Researcher: The target is a bacterial fluoroacetyl-CoA-specific thioesterase-like domain-containing protein.

Target sequence: MNEFKECLPLEVGIGARESVTVAPFHTVPELDDTWPGFRDMPAVLATAMMIGFVEQTCIEALRPYLPPQQRTVGTHVNVSHLAPTPVGMSFEADVKLVEINSNSLLFTVSCRDEVGLIGEGTHTRAIIDLQRFAQRANEKRERWKCAKATHPS

Starting minibinder: SEAAKKEAARERKEYGYRFLMYIMVKNGISHEKRNKARNEFVAVLGSMSDEEILEITPDELKEKYKKVMKKAGISEDEIDEEFMDEVIEYIFED

Folding the sequences together gives this model.
Amino acid sequence: MNEFKECLPLEVGIGARESVTVAPFHTVPELDDTWPGFRDMPAVLATAMMIGFVEQTCIEALRPYLPPQQRTVGTHVNVSHLAPTPVGMSFEADVKLVEINSNSLLFTVSCRDEVGLIGEGTHTRAIIDLQRFAQRANEKRERWKCAKATHPS
Amino acid sequence: SEAAKKEAARERKEYGYRFLMYIMVKNGISHEKRNKARNEFVAVLGSMSDEEILEITPDELKEKYKKVMKKAGISEDEIDEEFMDEVIEYIFED
């Protein structure tokens, strides 16, 4: 009996709230040591990492509602980063699915640390077929490899 | 290995979340209450080590489900307990 394996209906109102403690590797200077512009920046939660955790929270919120061959990929981010969060503090991402247009999913986003609001906005994700998406990415890589081999000669 | 334990604990947490939502949907629980119960369950599991997660028994999982649903404002008579028992039994089949 496989009824327990069926995904749940994907609907407006699906949401999640998840928390993470800011570690040194979440901070601006530690994101990529090959990016010299980051090196002498304040060691607080990087905007890119706050956004990454928003994406993670949306991905986990959706998991019971997608069949195993589907994933989502981020297609738009409209999120303000309003306050710094130091290492050792935690923050929450609070996400809610508010609009479904075909395969496009719009989330409202709110992020708070232990002191207050640190981010807010919206995030859009697209439903994709995992195998087909990976195949198209590989085809792009192969075309690039072919073009690269042609140019050096 | 530690990497295998970490992955197994992650999978156990995903199953726990998925089937909590399944139980609530099949019992007609509103999105607002389902979201609240999920968030409470995430917090409960977030306070546990990987070993503790892997050692959760069916009775312990049932108690955690009941607790988070109660905190979310879901009364005991809104959930078919025999159905919940069947779902939990399925989770632990493998």

Modeller: All structures and binding effects here are predictions, so experiments might show something different.

Researcher: Binder Tyr22, in helix 1, rests against target Phe4 and Leu8. Does changing tyrosine 22 to asparagine weaken or strengthen binding?

Modeller: It weakens predicted binding, so the starting design remains the parent. The variant has no reliable placement, probably because a small polar side chain cannot cover those hydrophobic residues.

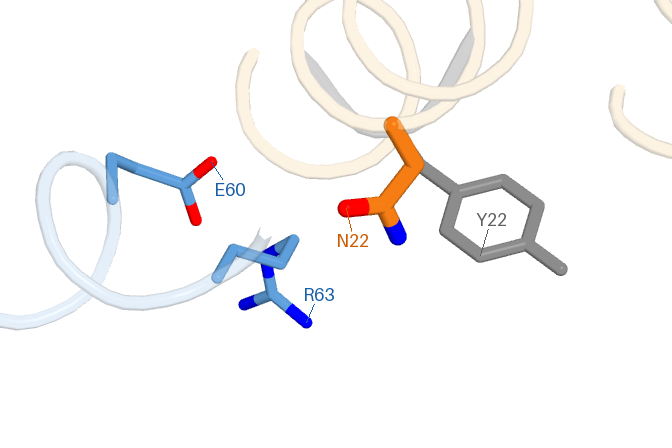
Tyrosine 22 to asparagine near target Glu60 and Arg63, with the old binder overlaid on the new pose, the old side chain gray, the new orange and target residues blue. Only one of the repeated predictions is pictured each time, with dashes for its possible hydrogen bonds; the text counts only contacts that most of the models share.

Researcher: Binder Tyr90 touches target Phe4 and Lys5, sharing Phe4 with binder Tyr22. Would tyrosine 22 to methionine plus tyrosine 90 to serine be worth keeping?

Modeller: Not especially; predicted binding barely changes, and the parent stays. Met22 meets target Phe4, Cys7 and Leu8, while Ser90 keeps only Lys5. The binder shifts, and new contacts with target Glu60, Arg63 and Pro68 may offset those it loses.

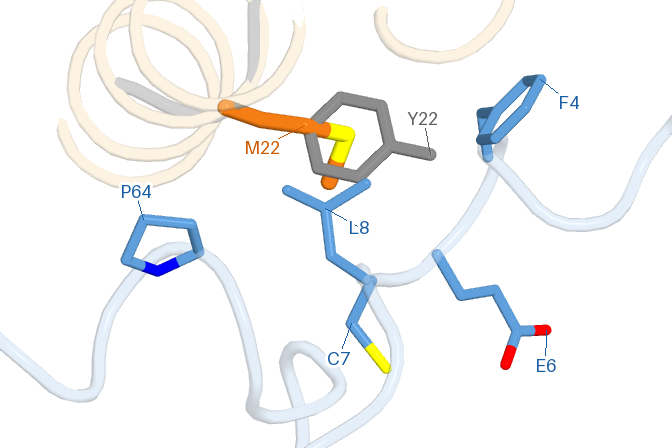
Tyrosine 22 to methionine near target Phe4, Cys7 and Leu8, with the old binder overlaid on the new pose.

Researcher: Binder Glu14 lies against target Arg63. Does glutamate 14 to aspartate reduce the binder's hold?

Modeller: No, the predicted hold becomes firmer, and this becomes the parent. Asp14 sits near the like-charged target Glu60, which hardly explains the gain. The shorter side chain may let helix 1 settle, since binder Tyr17 gains a hydrogen bond to the target's Ala61 backbone and binder Met21 reaches target Pro64.

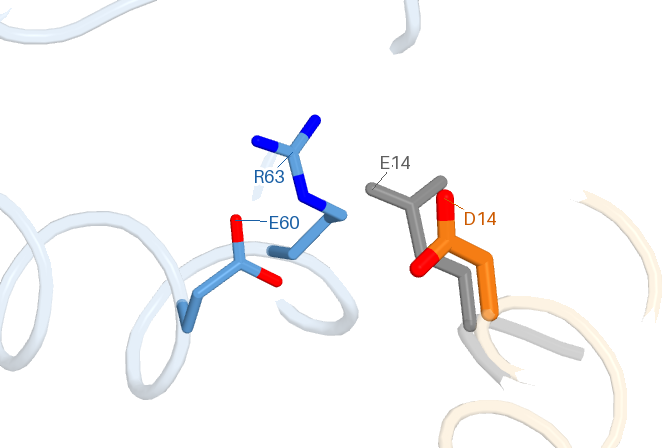
Glutamate 14 to aspartate, with target Glu60 and Arg63.

Researcher: Binder Tyr17 hydrogen-bonds to the target backbone at Glu60 and Ala61, and binder Arg18 at Phe4, Lys5 and Glu6. Both touch target Pro64, while binder Phe83 has no lasting contact. Is tyrosine 17 to leucine, arginine 18 to tryptophan and phenylalanine 83 to leucine a gain, a loss or neutral?

Modeller: A predicted gain, and all three carry forward. Trp18 lies against target Phe4, Lys5, Leu8 and Pro64 and bonds to the Pro64 backbone. Neither leucine steadily touches the target, but this variant alone cannot show which change helps.

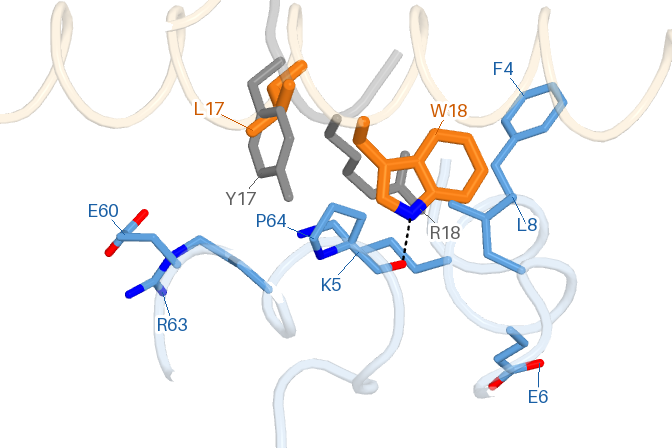
Arginine 18 to tryptophan and tyrosine 17 to leucine, with target Phe4, Leu8, Glu60 and Pro64.

Researcher: Binder Asp14 sits by target Glu60 and Arg63, and binder Phe19 against target Phe4. Binder Asn39 touches target Ala16 and Arg17, bonding to the latter's backbone. Assess whether combining aspartate 14 to glutamate, phenylalanine 19 to leucine and asparagine 39 to aspartate damages binding.

Modeller: It does; predicted binding suffers badly, and the parent stays. No dependable pose emerges. The variant undoes a helpful change and removes both an aromatic ring and a hydrogen-bond donor, any of which could contribute.

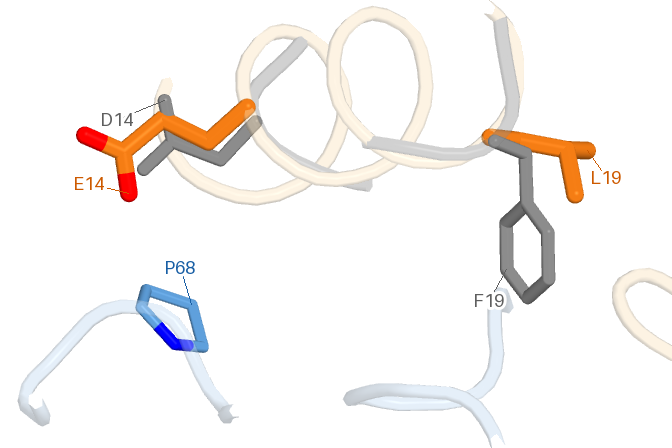
Aspartate 14 to glutamate and phenylalanine 19 to leucine near target Pro68, with the old binder overlaid on the new pose.

Researcher: Binder Trp18 covers target Phe4, Lys5, Leu8 and Pro64. Does tryptophan 18 to arginine weaken or strengthen binding?

Modeller: It strengthens modelled binding, giving a new parent. Arg18 bonds to the target backbone at Phe4 and Glu6, and binder Val25 picks up target Pro9. Arginine's flexible reach and several donors may suit those carbonyls better than a bulky ring. The earlier gain therefore seems to come from one or both leucines.

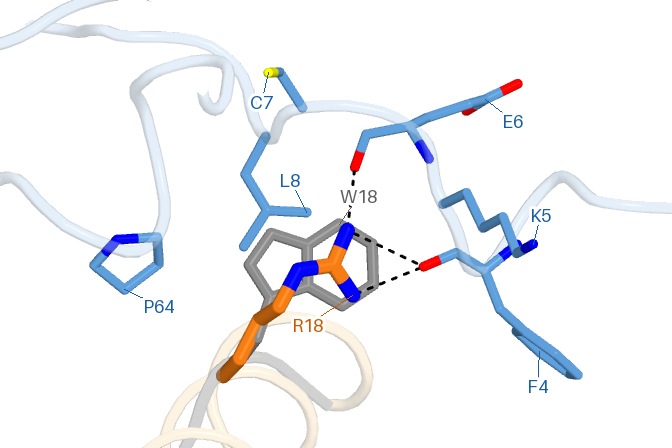
Tryptophan 18 to arginine, with target Phe4, Glu6, Leu8 and Pro64.

Researcher: In helix 2, binder His31 hydrogen-bonds to target Glu11 and the Val12 backbone, and touches Gly13. Would histidine 31 to glutamate be worth keeping?

Modeller: No, predicted binding declines sharply, so the parent stands. The binder finds no convincing position, plausibly because a hydrogen bond to target Glu11 gives way to repulsion between two acids.

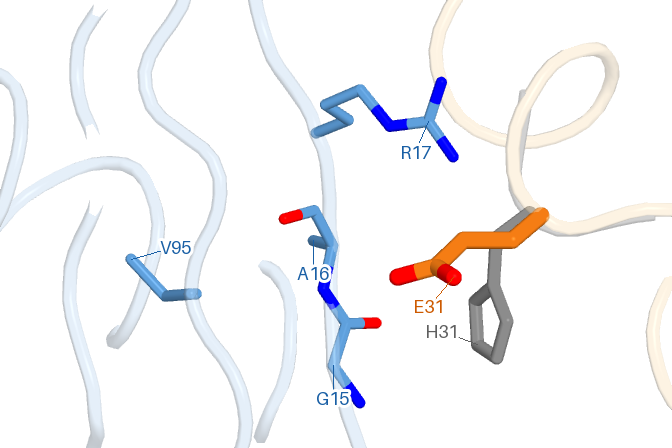
Histidine 31 to glutamate near target Gly15, Ala16 and Arg17, with the old binder overlaid on the new pose.

Researcher: Binder Asn35 bonds to the target backbone at Gly13 and Gly15. Binder Arg38 touches target Ala16 and forms a salt bridge with Glu18. Does asparagine 35 to arginine plus arginine 38 to phenylalanine reduce the hold?

Modeller: Yes, the computed hold is greatly reduced, and neither is kept. The pose becomes uncertain. Losing the compact amide, the salt bridge or both probably frees helix 2 from the target strand.

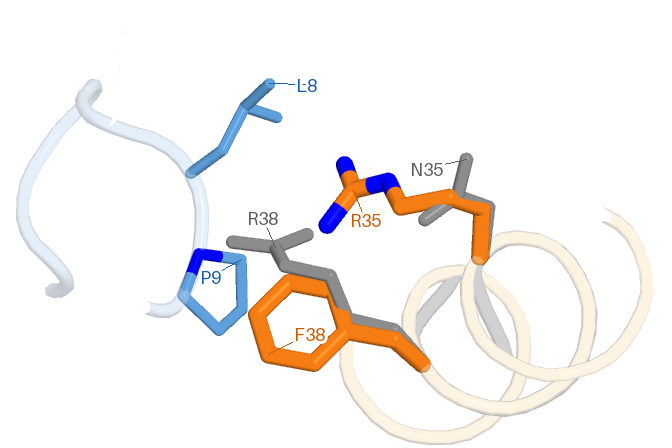
Arginine 38 to phenylalanine and asparagine 35 to arginine near target Leu8 and Pro9, with the old binder overlaid on the new pose.

Researcher: Binder Arg18 bonds to target Phe4 and Glu6, binder His31 to target Glu11 and Val12, and binder Tyr65 has no stable contact. Label arginine 18 to tyrosine, histidine 31 to glutamine and tyrosine 65 to phenylalanine, together, as gain, loss or neutral.

Modeller: A large predicted loss, leaving the parent unchanged. Tyr18 keeps the backbone bonds and adds target Leu8 and Pro64. Gln31 touches target Gly13 and Ile14 but lacks histidine's hydrogen bonds. That may be the cost, although binder Arg34 now pairs with target Glu11 and no change is isolated.

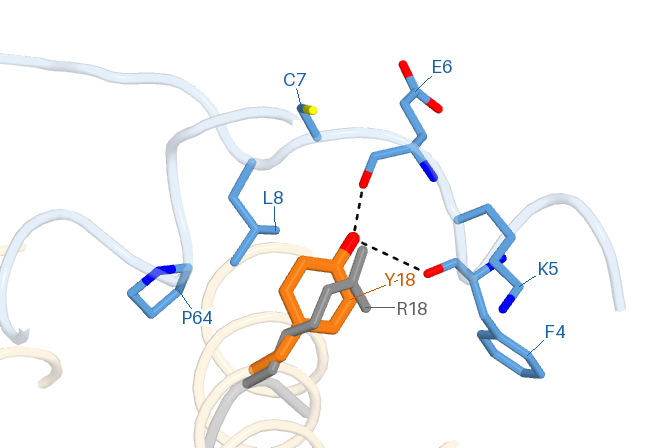
Arginine 18 to tyrosine, with target Phe4, Glu6, Leu8 and Pro64.

Researcher: Neither Leu17 nor Gly46 of the binder steadily touches the target. Assess whether leucine 17 to tyrosine plus glycine 46 to lysine damages binding.

Modeller: It doesn't; predicted binding improves, and both enter the parent. Tyr17 bonds to the target's Glu60 backbone and rests on Pro64, while Lys46 bonds to the target's Ser19 backbone. Replacing glycine may also steady helix 2, but either change could account for the gain.

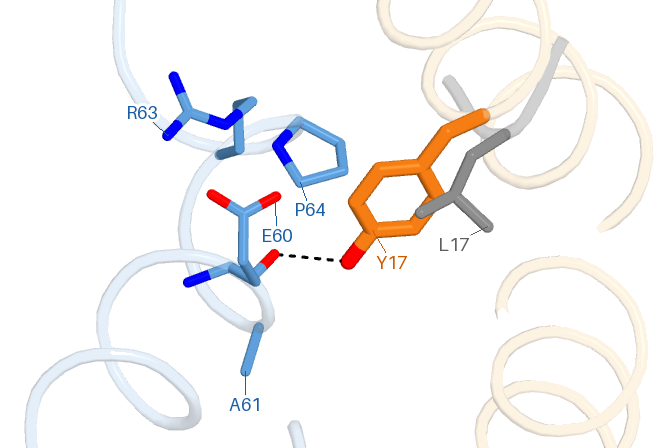
Leucine 17 to tyrosine, with target Glu60, Ala61, Arg63 and Pro64.

Researcher: Binder Arg38 meets target Ala16 and pairs with Glu18, while binder Tyr90 touches target Phe4. Does arginine 38 to leucine plus tyrosine 90 to glutamate weaken or strengthen binding?

Modeller: It weakens predicted binding severely, and the parent stays. There is no trustworthy pose, which could reflect the missing salt bridge, the missing ring or both.

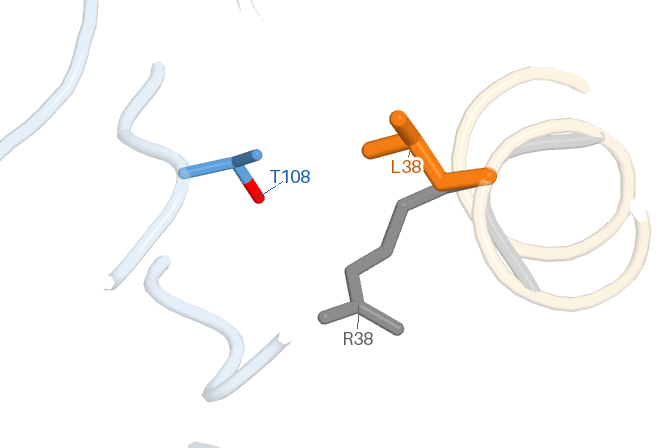
Arginine 38 to leucine near target Thr108, with the old binder overlaid on the new pose.

Researcher: Would tyrosine 90 to glutamate alone, at that same contact with target Phe4, be worth keeping?

Modeller: No, modelled binding declines steeply, so Tyr90 stays. This change is enough to unsettle the pose. Serine is tolerated here alongside Met22, so the trouble may be a charge beside the hydrophobic Phe4 more than the loss of the ring.

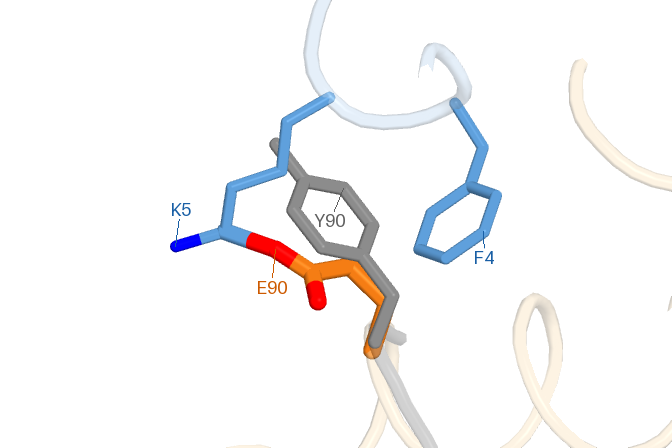
Tyrosine 90 to glutamate near target Phe4 and Lys5, with the old binder overlaid on the new pose.

Researcher: Binder Val25 sits against target Leu8 and Pro9. Does valine 25 to leucine reduce the hold?

Modeller: Yes, the predicted hold is reduced, and valine remains. Leu25 keeps target Pro9 but loses Leu8, although helix 1 gains contacts elsewhere. The longer side chain probably fits this loop less well.

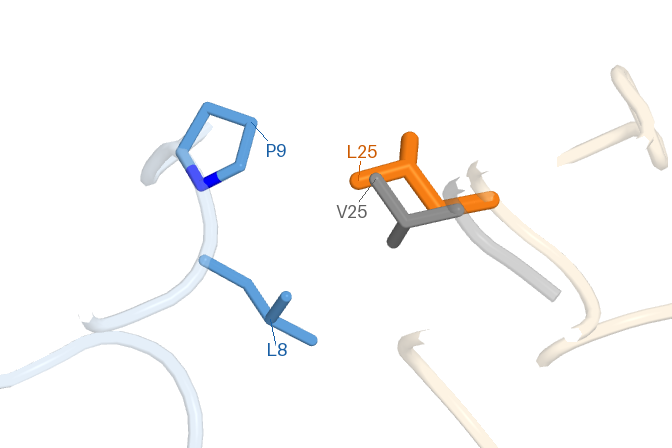
Valine 25 to leucine, with target Leu8 and Pro9.

Researcher: Binder Asn39 touches target Arg17 and bonds to its backbone. Is asparagine 39 to aspartate alone a gain, a loss or neutral?

Modeller: A large computed loss, so it is not kept. The binder sits differently, and Asp39 has no lasting contact. Aspartate is the same size but lacks the amide's donor, suggesting that the backbone bond matters more than an opposite charge near target Arg17.

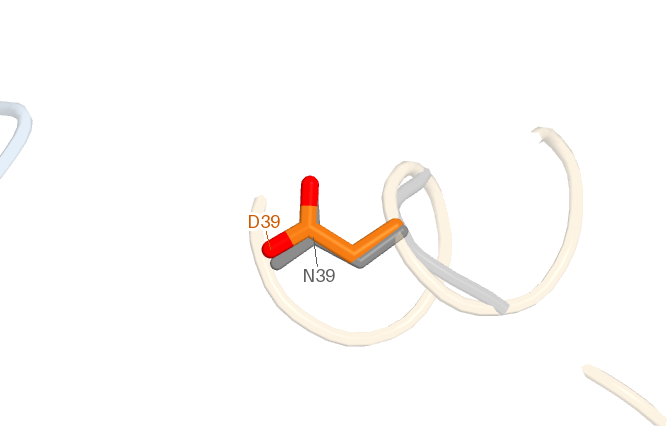
Asparagine 39 to aspartate, with the old binder overlaid on the new pose.

Researcher: Binder His31 bonds to target Glu11 and lies against Gly13. Assess whether histidine 31 to lysine damages binding.

Modeller: It does; predicted binding suffers heavily, and the parent stands. No clear pose forms, even though lysine could pair with target Glu11. With both charges faring poorly, histidine's shape and bonding geometry seem to be what counts.

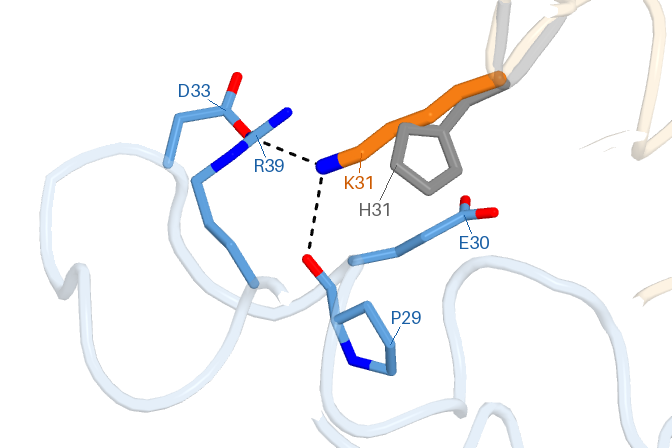
Histidine 31 to lysine near target Pro29, Glu30 and Asp33, with the old binder overlaid on the new pose.

Researcher: Binder Arg18 bonds to the target backbone at Glu6, and binder Asn35 at Gly13 and Gly15. Does arginine 18 to asparagine plus asparagine 35 to glycine weaken or strengthen binding?

Modeller: It weakens predicted binding greatly, and neither carries forward. The placement is unreliable. Asn18 may be too short to reach, and Gly35 has no side chain to bond with, so both helices could lose an anchor.

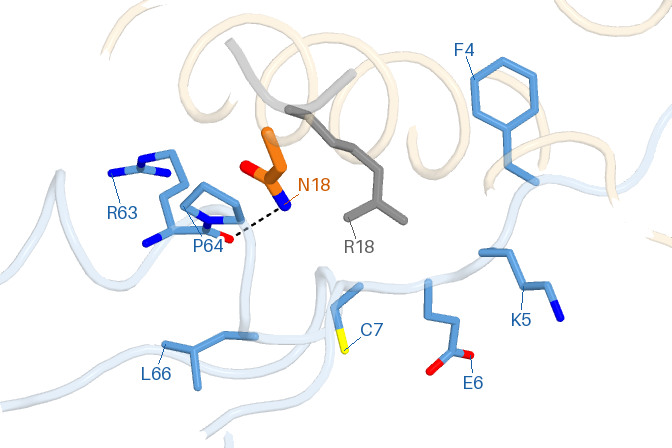
Arginine 18 to asparagine, with target Phe4, Lys5, Glu6 and Pro64.

Researcher: Which design is best overall?

Modeller: The current parent, predicted to bind far better than the start. It carries glutamate 14 to aspartate, glycine 46 to lysine and phenylalanine 83 to leucine.

Its sequence: SEAAKKEAARERKDYGYRFLMYIMVKNGISHEKRNKARNEFVAVLKSMSDEEILEITPDELKEKYKKVMKKAGISEDEIDEELMDEVIEYIFED

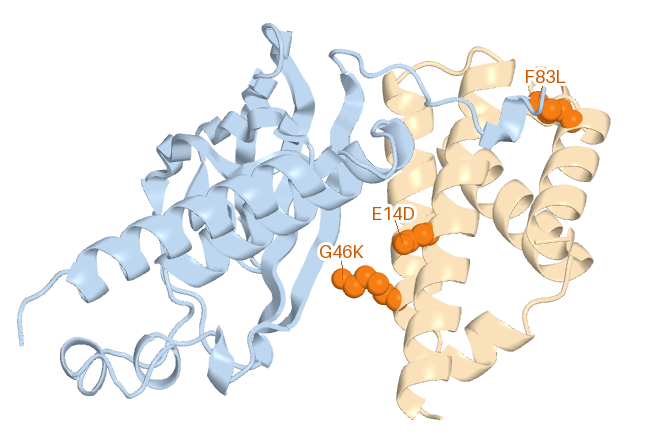
The final complex, with the target pale blue, the binder pale orange and side chains that differ from the start as orange spheres.

Researcher: What does this target want from a binder?

Modeller: The predictions favor hydrophobic cover for target Phe4, Leu8 and Pro9, supplied by binder Phe19, Tyr22, Val25, Val87 and Tyr90. Nearby on the binder, they favor a short aspartate at 14 and an arginine at 18 that reaches the target backbone, with Tyr17 and Met21 resting on target Pro64.

Along binder helix 2, they favor precisely matched polar groups: His31 for target Glu11, Arg38 for target Glu18, and Asn35, Asn39 and possibly Lys46 for the strand's backbone. The support for positions 35, 38 and 46 comes only from contacts and combined changes.

They argue against acids at binder positions 31, 39 and 90, lysine at 31, asparagine at 22 and leucine at 25. Even a similar side chain can cost predicted binding when it removes a donor or alters the fit.